Target, a CBM2 domain-containing protein: MATPISQCSVFIQIWIDTNAVQAGQTKGIYLVDNRTSGGSQNEGSVNLQTNCTRGSFICWTIIPIDPNFVASGGSVQIQSIGNSNVWGDSGQPQRVDNWNFTGQAQSGTSGNYALGLNVQAPGGSGISLSINPGIAAH

Starting design, a 63-residue minibinder: MDISKIEEIIKDFKEIIKENNGEDIRDLKRDFLEEYAKEYDYDDEEYKKAEYILDQIAENYLR

Structure prediction before any mutation:
């Protein structure tokens, strides 16, 4: 059972510029969180390091910058959040709905994780992208 | 909107949050957008995109 979003306190947003993304590239992808005052680093970049306390419950949300993208027939999705020592005994973050994943920084270690994304233009081919942001739990 | 400008807006707003720890995020958003509006009309698509992004970031902080 995925952790309910209502139990999360760390929120990571994945912003997608659907006009800029290209296969094999990281442009058009911007990560931010609600932990800037808590010491998060590299806000706005694919190398975001989210700084949180050990045991924090985390929600990832993917958002197209163009608010009309989905209504136009496009989609953005988190495909996967890869395994990492950060998750510890809680295991890999799990999908909650079309836009959201949840997980837990259970172990208290810091590390990077794979973040798999998919962008489907209206009437076009899908693009799969992979980035490796990080969590610094303590 | 140019990709470098979007990244700049996000990074600049996040620096404002960092520098003004303890301030109401909605006030910070308003102040940031007022400065941004000096370059763009309120009806401009660029301003509307910035407002949308900052609305969502600020809402994220209030969760």
């Amino acid at each position: 059972m995925a952790t309910p979003i209502s139990q999360c306190s760390v929120f990571i947003q994945i912003w997608i510029d659907t006009n800029a993304v290209q296969a094999g590239q990281t442009k058009g992808i911007y990560l931010v969180d609600n932990r800037t005052s808590g010491g998060s680093q590299n806000e706005g970049s694919v190398n975001l390091q989210t700084n949180c306390t050990r045991g924090s419950f985390i929600c990832w949300t993917i958002i197209p910058i163009d608010p009309n993208f989905v209504a136009s027939g496009g989609s953005v999705q988190i495909q996967s959040i890869g395994n990492s020592n950060v998750w510890g005994d809680s295991g890999q973050p799990q999908r909650v709905d079309n836009w959201n994943f949840t997980g837990q920084a259970q172990s208290g270690t810091s590390g990077n994780y794979a973040l798999g994304l998919n962008v489907q233009a209206p009437g076009g081919s899908g693009i799969s992208l992979s980035i490796n942001p990080g969590i610094a739990a303590h | 909107m140019d990709i470098s400008k979007i990244e700049e807006i996000i990074k600049d707003f996040k620096e404002i949050i960092k520098e003004n720890n303890g301030e109401d995020i909605r006030d910070l958003k308003r102040d940031f957008l007022e400065e941004y509006a000096k370059e763009y009309d309120y009806d401009d698509e660029e301003y509307k995109k910035a407002e949308y992004i900052l609305d969502q970031i600020a809402e994220n902080y209030l969760r």

The target site combines strand residues, including F11, Q13, W15, Y30 and V32, with loops carrying T36, E43, I65 and P67. The binder meets it mainly through helices 1 and 3. All structures and changes in binding described here are computed, not measured. Each design is compared with the reference, the best design so far.

## Design 1: Q56E

Q: What does Q56E do in helix 3?

A: Computed binding goes down sharply. Binder Q56 rests against target W15 and hydrogen-bonds through its backbone to target Q13, whereas the variant has no reliable placement. Glutamate is similar in size, so its charge or the missing amide may be responsible.

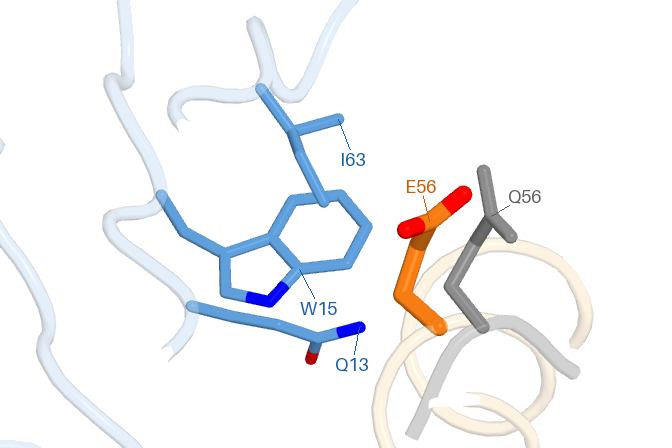
Q56E overlaid on the reference pose near target Q13 and W15, with the old side chain gray, the new one orange and target residues blue. In every panel, a dashed line is a polar contact in that particular model; the text follows the consensus of the predictions, so the two can differ.

## Design 2: K11E

Q: How does K11E fare in helix 1?

A: It is expected to hurt badly. Binder K11 lies against target E43 and G44, and no convincing complex emerges with glutamate. Repulsion from target E43 is a plausible cause.

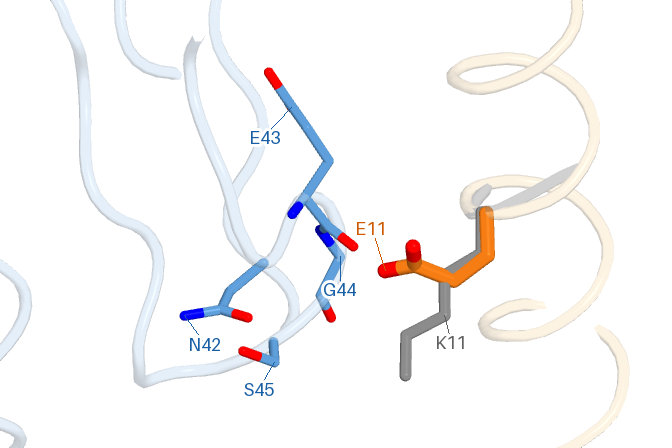
K11E overlaid on the reference pose near target E43, G44 and S45.

## Design 3: Y52R

Q: What follows from Y52R in helix 3?

A: Computed binding holds about level, and the reference stays. Binder Y52 touches target W15, I65 and P67. Arginine still covers target W15 and P67 and adds hydrogen bonds to the backbone of target P64 and I65. These may offset the loss of the ring and of binder N60's hydrogen bond to target F11.

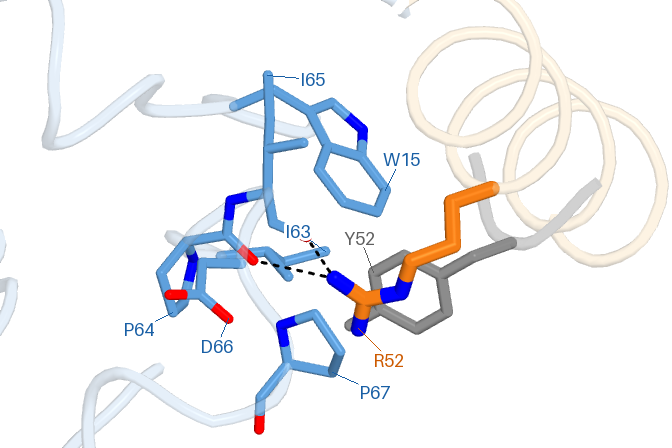
Y52R beside target W15, P64, I65 and P67.

## Design 4: R63L

Q: What about R63L, at the binder's C-terminus?

A: Computed binding drops steeply. Binder R63 leans on target F11, but the leucine variant cannot be placed with confidence. A hydrophobic side chain alone seems insufficient beside this ring.

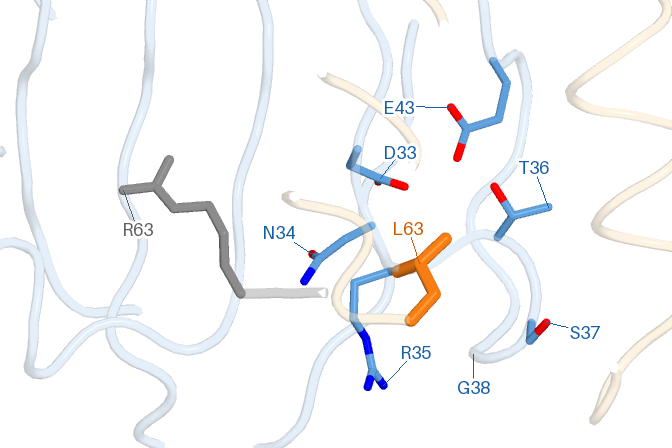
R63L overlaid on the reference pose, with target N34, R35 and T36.

## Design 5: N60L

Q: How does N60L affect helix 3's fit?

A: The edit is expected to hurt. Binder N60 touches target F11 and Q13 and hydrogen-bonds to the F11 backbone. Leucine keeps both neighbors and adds target D33 and N34, bonding to the latter through its backbone. Its side chain cannot hydrogen-bond, however, and binder I17 leaves target T36. A polar group may suit this spot better, although design 3 loses the same bond without a net cost.

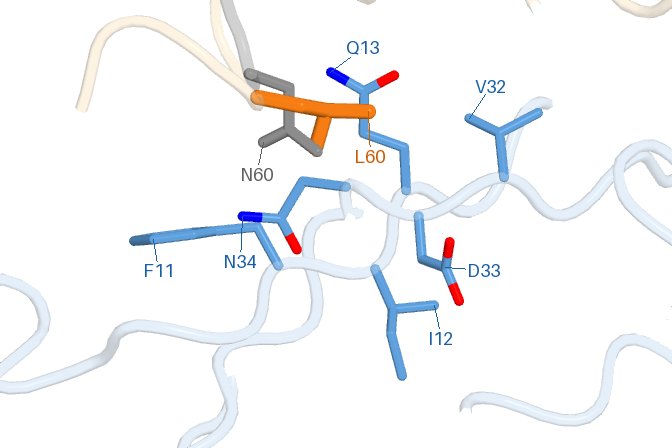
N60L among target F11, Q13, D33 and N34.

## Design 6: R63Q

Q: What happens with R63Q?

A: A large fall in binding is predicted. Binder R63's contact with target F11 gives way to an uncertain pose. Glutamine is polar but shorter and neutral, which suggests that reach or charge matters.

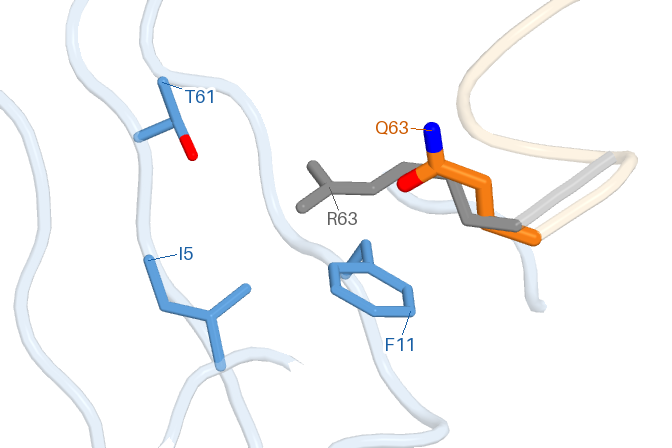
R63Q overlaid on the reference pose near target I5 and F11.

## Design 7: R63Y

Q: And with R63Y?

A: This is expected to hurt greatly too. Tyrosine could in principle stack on target F11 in arginine's place, yet no dependable pose appears. All three replacements remove a positive charge, so a cation–aromatic attraction or the binder's overall charge may be involved.

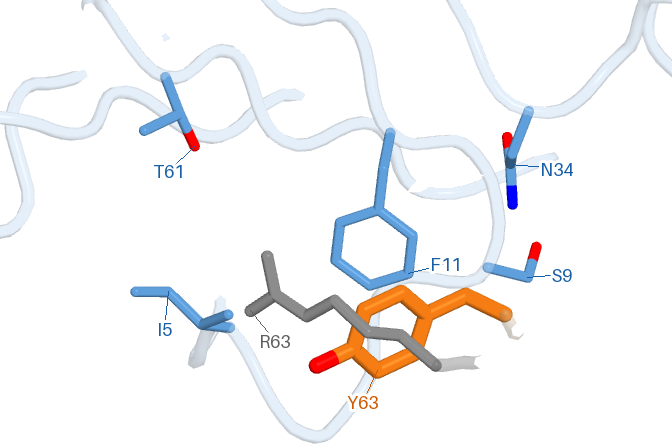
R63Y overlaid on the reference pose near target I5, F11 and N34.

## Design 8: I3E, I6L, Y61D

Q: What do I3E and I6L in helix 1 do together with Y61D in helix 3?

A: Computed binding goes far down. In the reference, binder I3 has no stable partner, I6 sits against target Y30 and I65, and binder Y61 touches target N34 and hydrogen-bonds to target T36. The variant's placement is unresolved. Altered packing or added negative charge could contribute, but no single edit can be blamed.

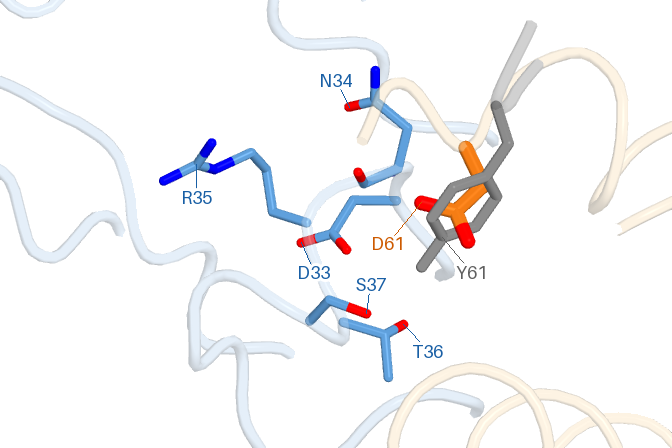
Y61D overlaid on the reference pose near target D33, N34 and T36.

## Design 9: Q56V

Q: How does Q56V compare?

A: It is expected to hurt severely. Binder Q56's contacts with target Q13 and W15 are replaced by no trustworthy arrangement. Valine is short and less comfortable in helices. Taken with Q56E, this suggests a need for both glutamine's reach and its neutral amide.

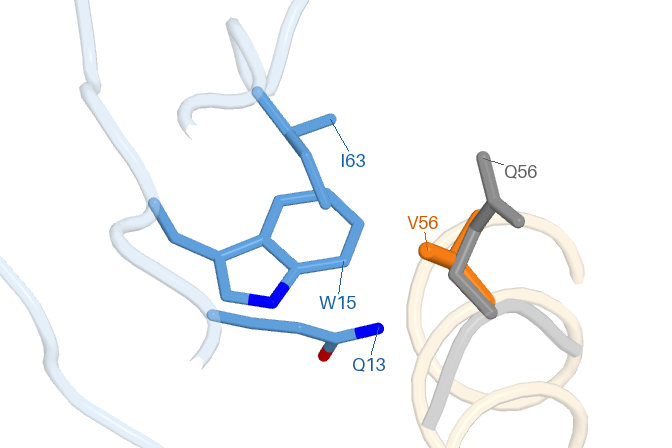
Q56V with target Q13, W15 and I63.

## Design 10: D44K

Q: What comes of D44K in helix 3?

A: Computed binding goes up, and this design replaces the starting sequence as the reference. Neither side chain makes a lasting target contact, so contacts do not explain the gain. The charge reversal might act through longer-range electrostatics or the binder's own fold.

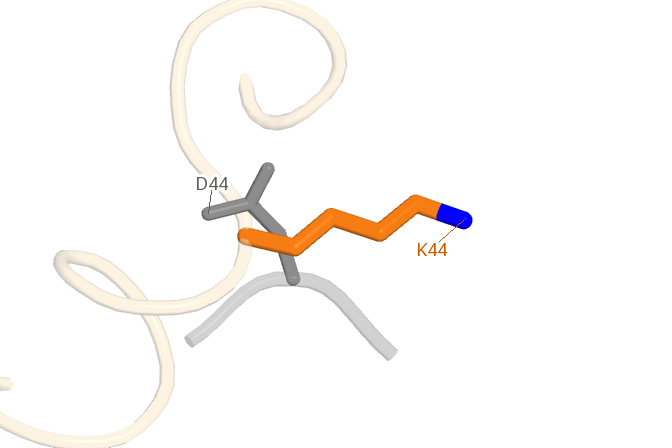
D44K with the old binder overlaid on the new pose and no target residue close enough to draw.

## Design 11: K14M

Q: What does K14M do in helix 1?

A: It is expected to help greatly, and joins D44K in the reference. Binder K14 contacts target V32, T36 and E43, hydrogen-bonding to T36 and the D33 backbone. Methionine keeps the packing without those bonds, perhaps fitting beside target V32 without the cost of burying a charge. Elsewhere, binder I3 gains target A20, K27 and Y30, while binder S4 and E7 give up contacts.

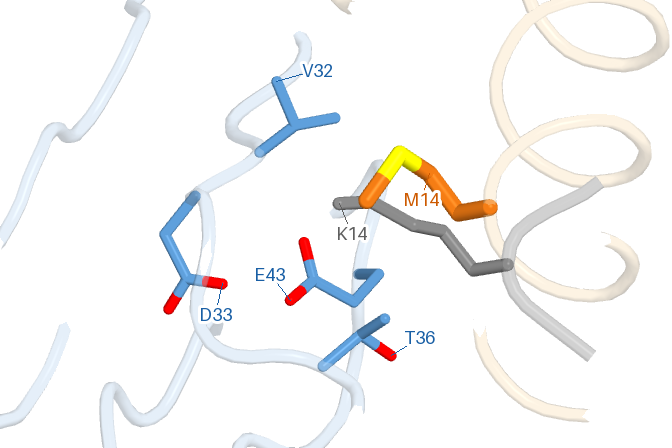
K14M beside target V32, D33, T36 and E43.

## Design 12: M14L, K18T, Y52F

Q: How do M14L and K18T in helix 1 fare with Y52F in helix 3?

A: Together they send computed binding sharply down. Binder L14 keeps target V32 and E43 but loses T36, which binder T18 now meets more closely than lysine does. Binder F52 retains tyrosine's contacts with target W15 and P67. Branched leucine may fit less well than flexible methionine, but these modest changes neither explain the size of the drop nor isolate its cause.

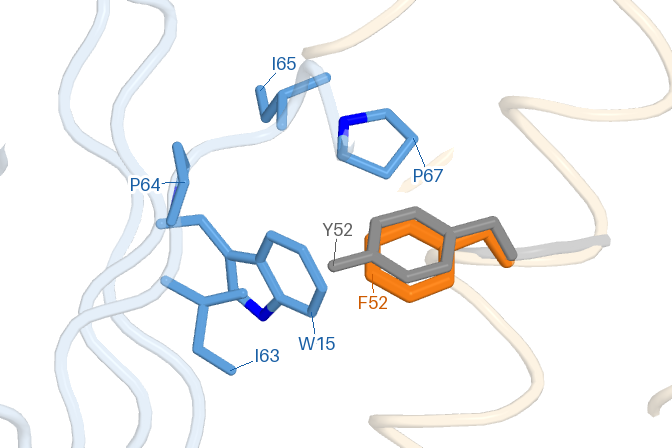
Y52F near target W15, I65 and P67.

## Design 13: I53Y, Q56H, N60F

Q: What is the effect of I53Y, Q56H and N60F, all in helix 3?

A: The combination is expected to hurt heavily. Binder position 53 trades target W15 and I65 for P67, position 56 leaves target W15, and position 60 loses its side-chain hydrogen bonds to target F11 and Q13. The pose shifts, moving binder I3 to target P67 and N68. The new rings may collectively be too bulky for this surface.

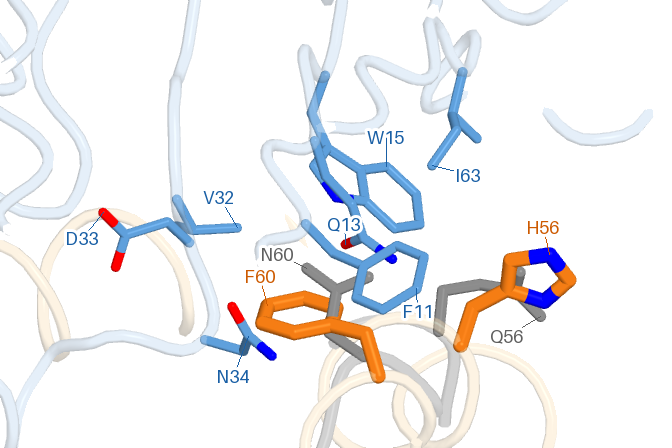
N60F and Q56H near target F11, Q13, W15 and N34.

## Design 14: I10F

Q: What changes with I10F in helix 1?

A: Predicted binding is essentially unchanged, so the edit is not kept. Phenylalanine preserves isoleucine's contact with target Y30 and also reaches target W15. Meanwhile, binder I3 loses target A20, K27 and Y30, possibly canceling any benefit.

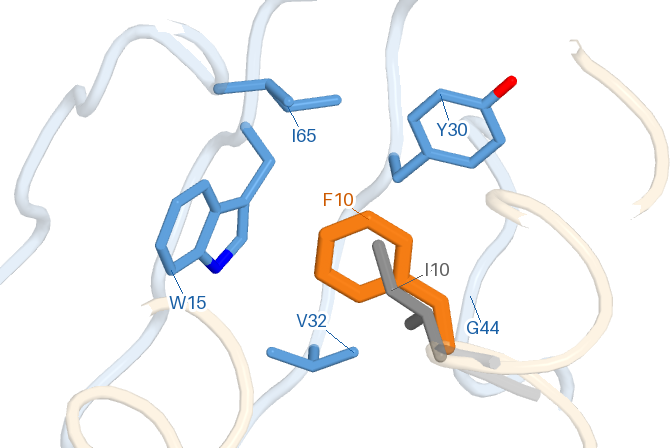
I10F beside target W15, Y30 and V32.

## Design 15: I17M

Q: How does I17M fare in helix 1?

A: It is expected neither to help nor to hurt, and the reference stands. Binder I17 rests on target T36, which methionine only grazes. Binder K18 gains that contact as binder M14 loses it, suggesting that this edge can rearrange at little cost.

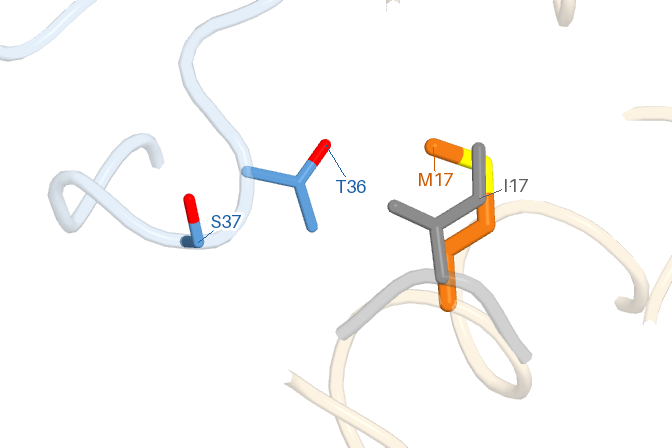
I17M near target T36 and S37.

## Design 16: I17L, Y42L, Y61D

Q: What results from I17L in helix 1, Y42L in a loop and Y61D in helix 3?

A: Computed binding goes up, and all three edits enter the reference. Binder position 17 loosens its contact with target T36, and position 42 has no steady partner before or after. Binder Y61 lies against target D33 and N34 and hydrogen-bonds to the D33 backbone, whereas aspartate only brushes that area. Binder K49 gains target I65, but the contacts offer no clear explanation. Y61D also appears in design 8, so its own effect remains unknown.

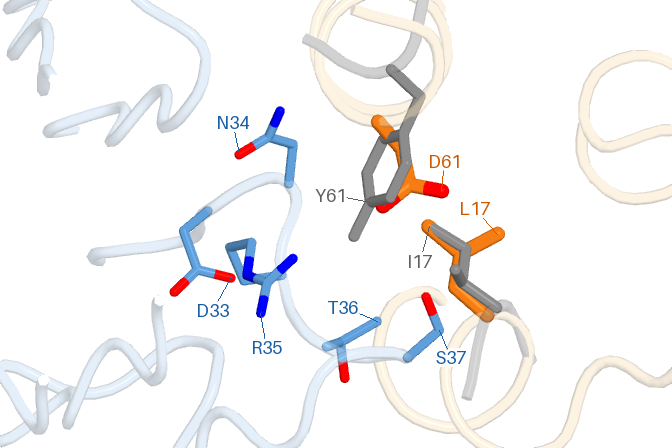
Y61D and I17L near target D33, N34 and T36.

## What the target favors

The best design carries K14M, I17L, Y42L, D44K and Y61D, and is predicted to bind far better than the start: MDISKIEEIIKDFMEILKENNGEDIRDLKRDFLEEYAKEYDLDKEEYKKAEYILDQIAENDLR

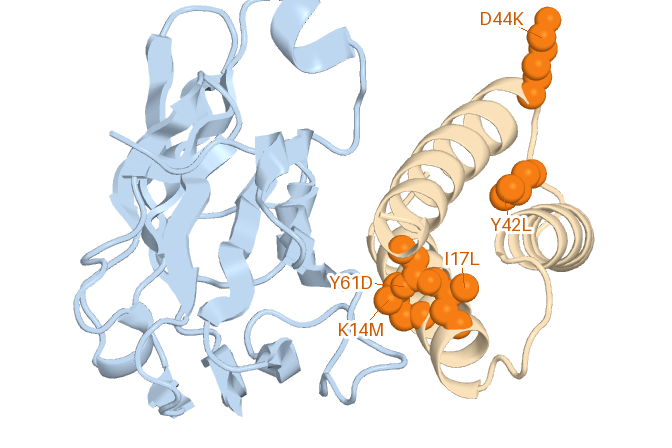
The final complex, with the target pale blue, the binder pale orange and side chains that differ from the start as orange spheres.

The predictions favor a hydrophobic center, with binder I6 and I10 on target Y30, and binder Y52, I53 and I57 around target W15. Flexible, nonpolar methionine at binder position 14, beside target V32, gives the largest computed gain from one edit.

Around that center, they favor neutral amides at binder positions 56 and 60 near target Q13, lysine at 11 near the target's E43 loop, and arginine at 63 on target F11. Away from the interface, lysine is preferred to aspartate at 44. The binder tolerates arginine at 52, phenylalanine at 10 and methionine at 17, and can do without tyrosine at 61 in the final combination.

The predictions argue against glutamate at binder position 11 or 56, valine at 56, leucine at 60, replacing R63 with a neutral residue, combining M14L, K18T and Y52F, or placing rings at 53, 56 and 60 together.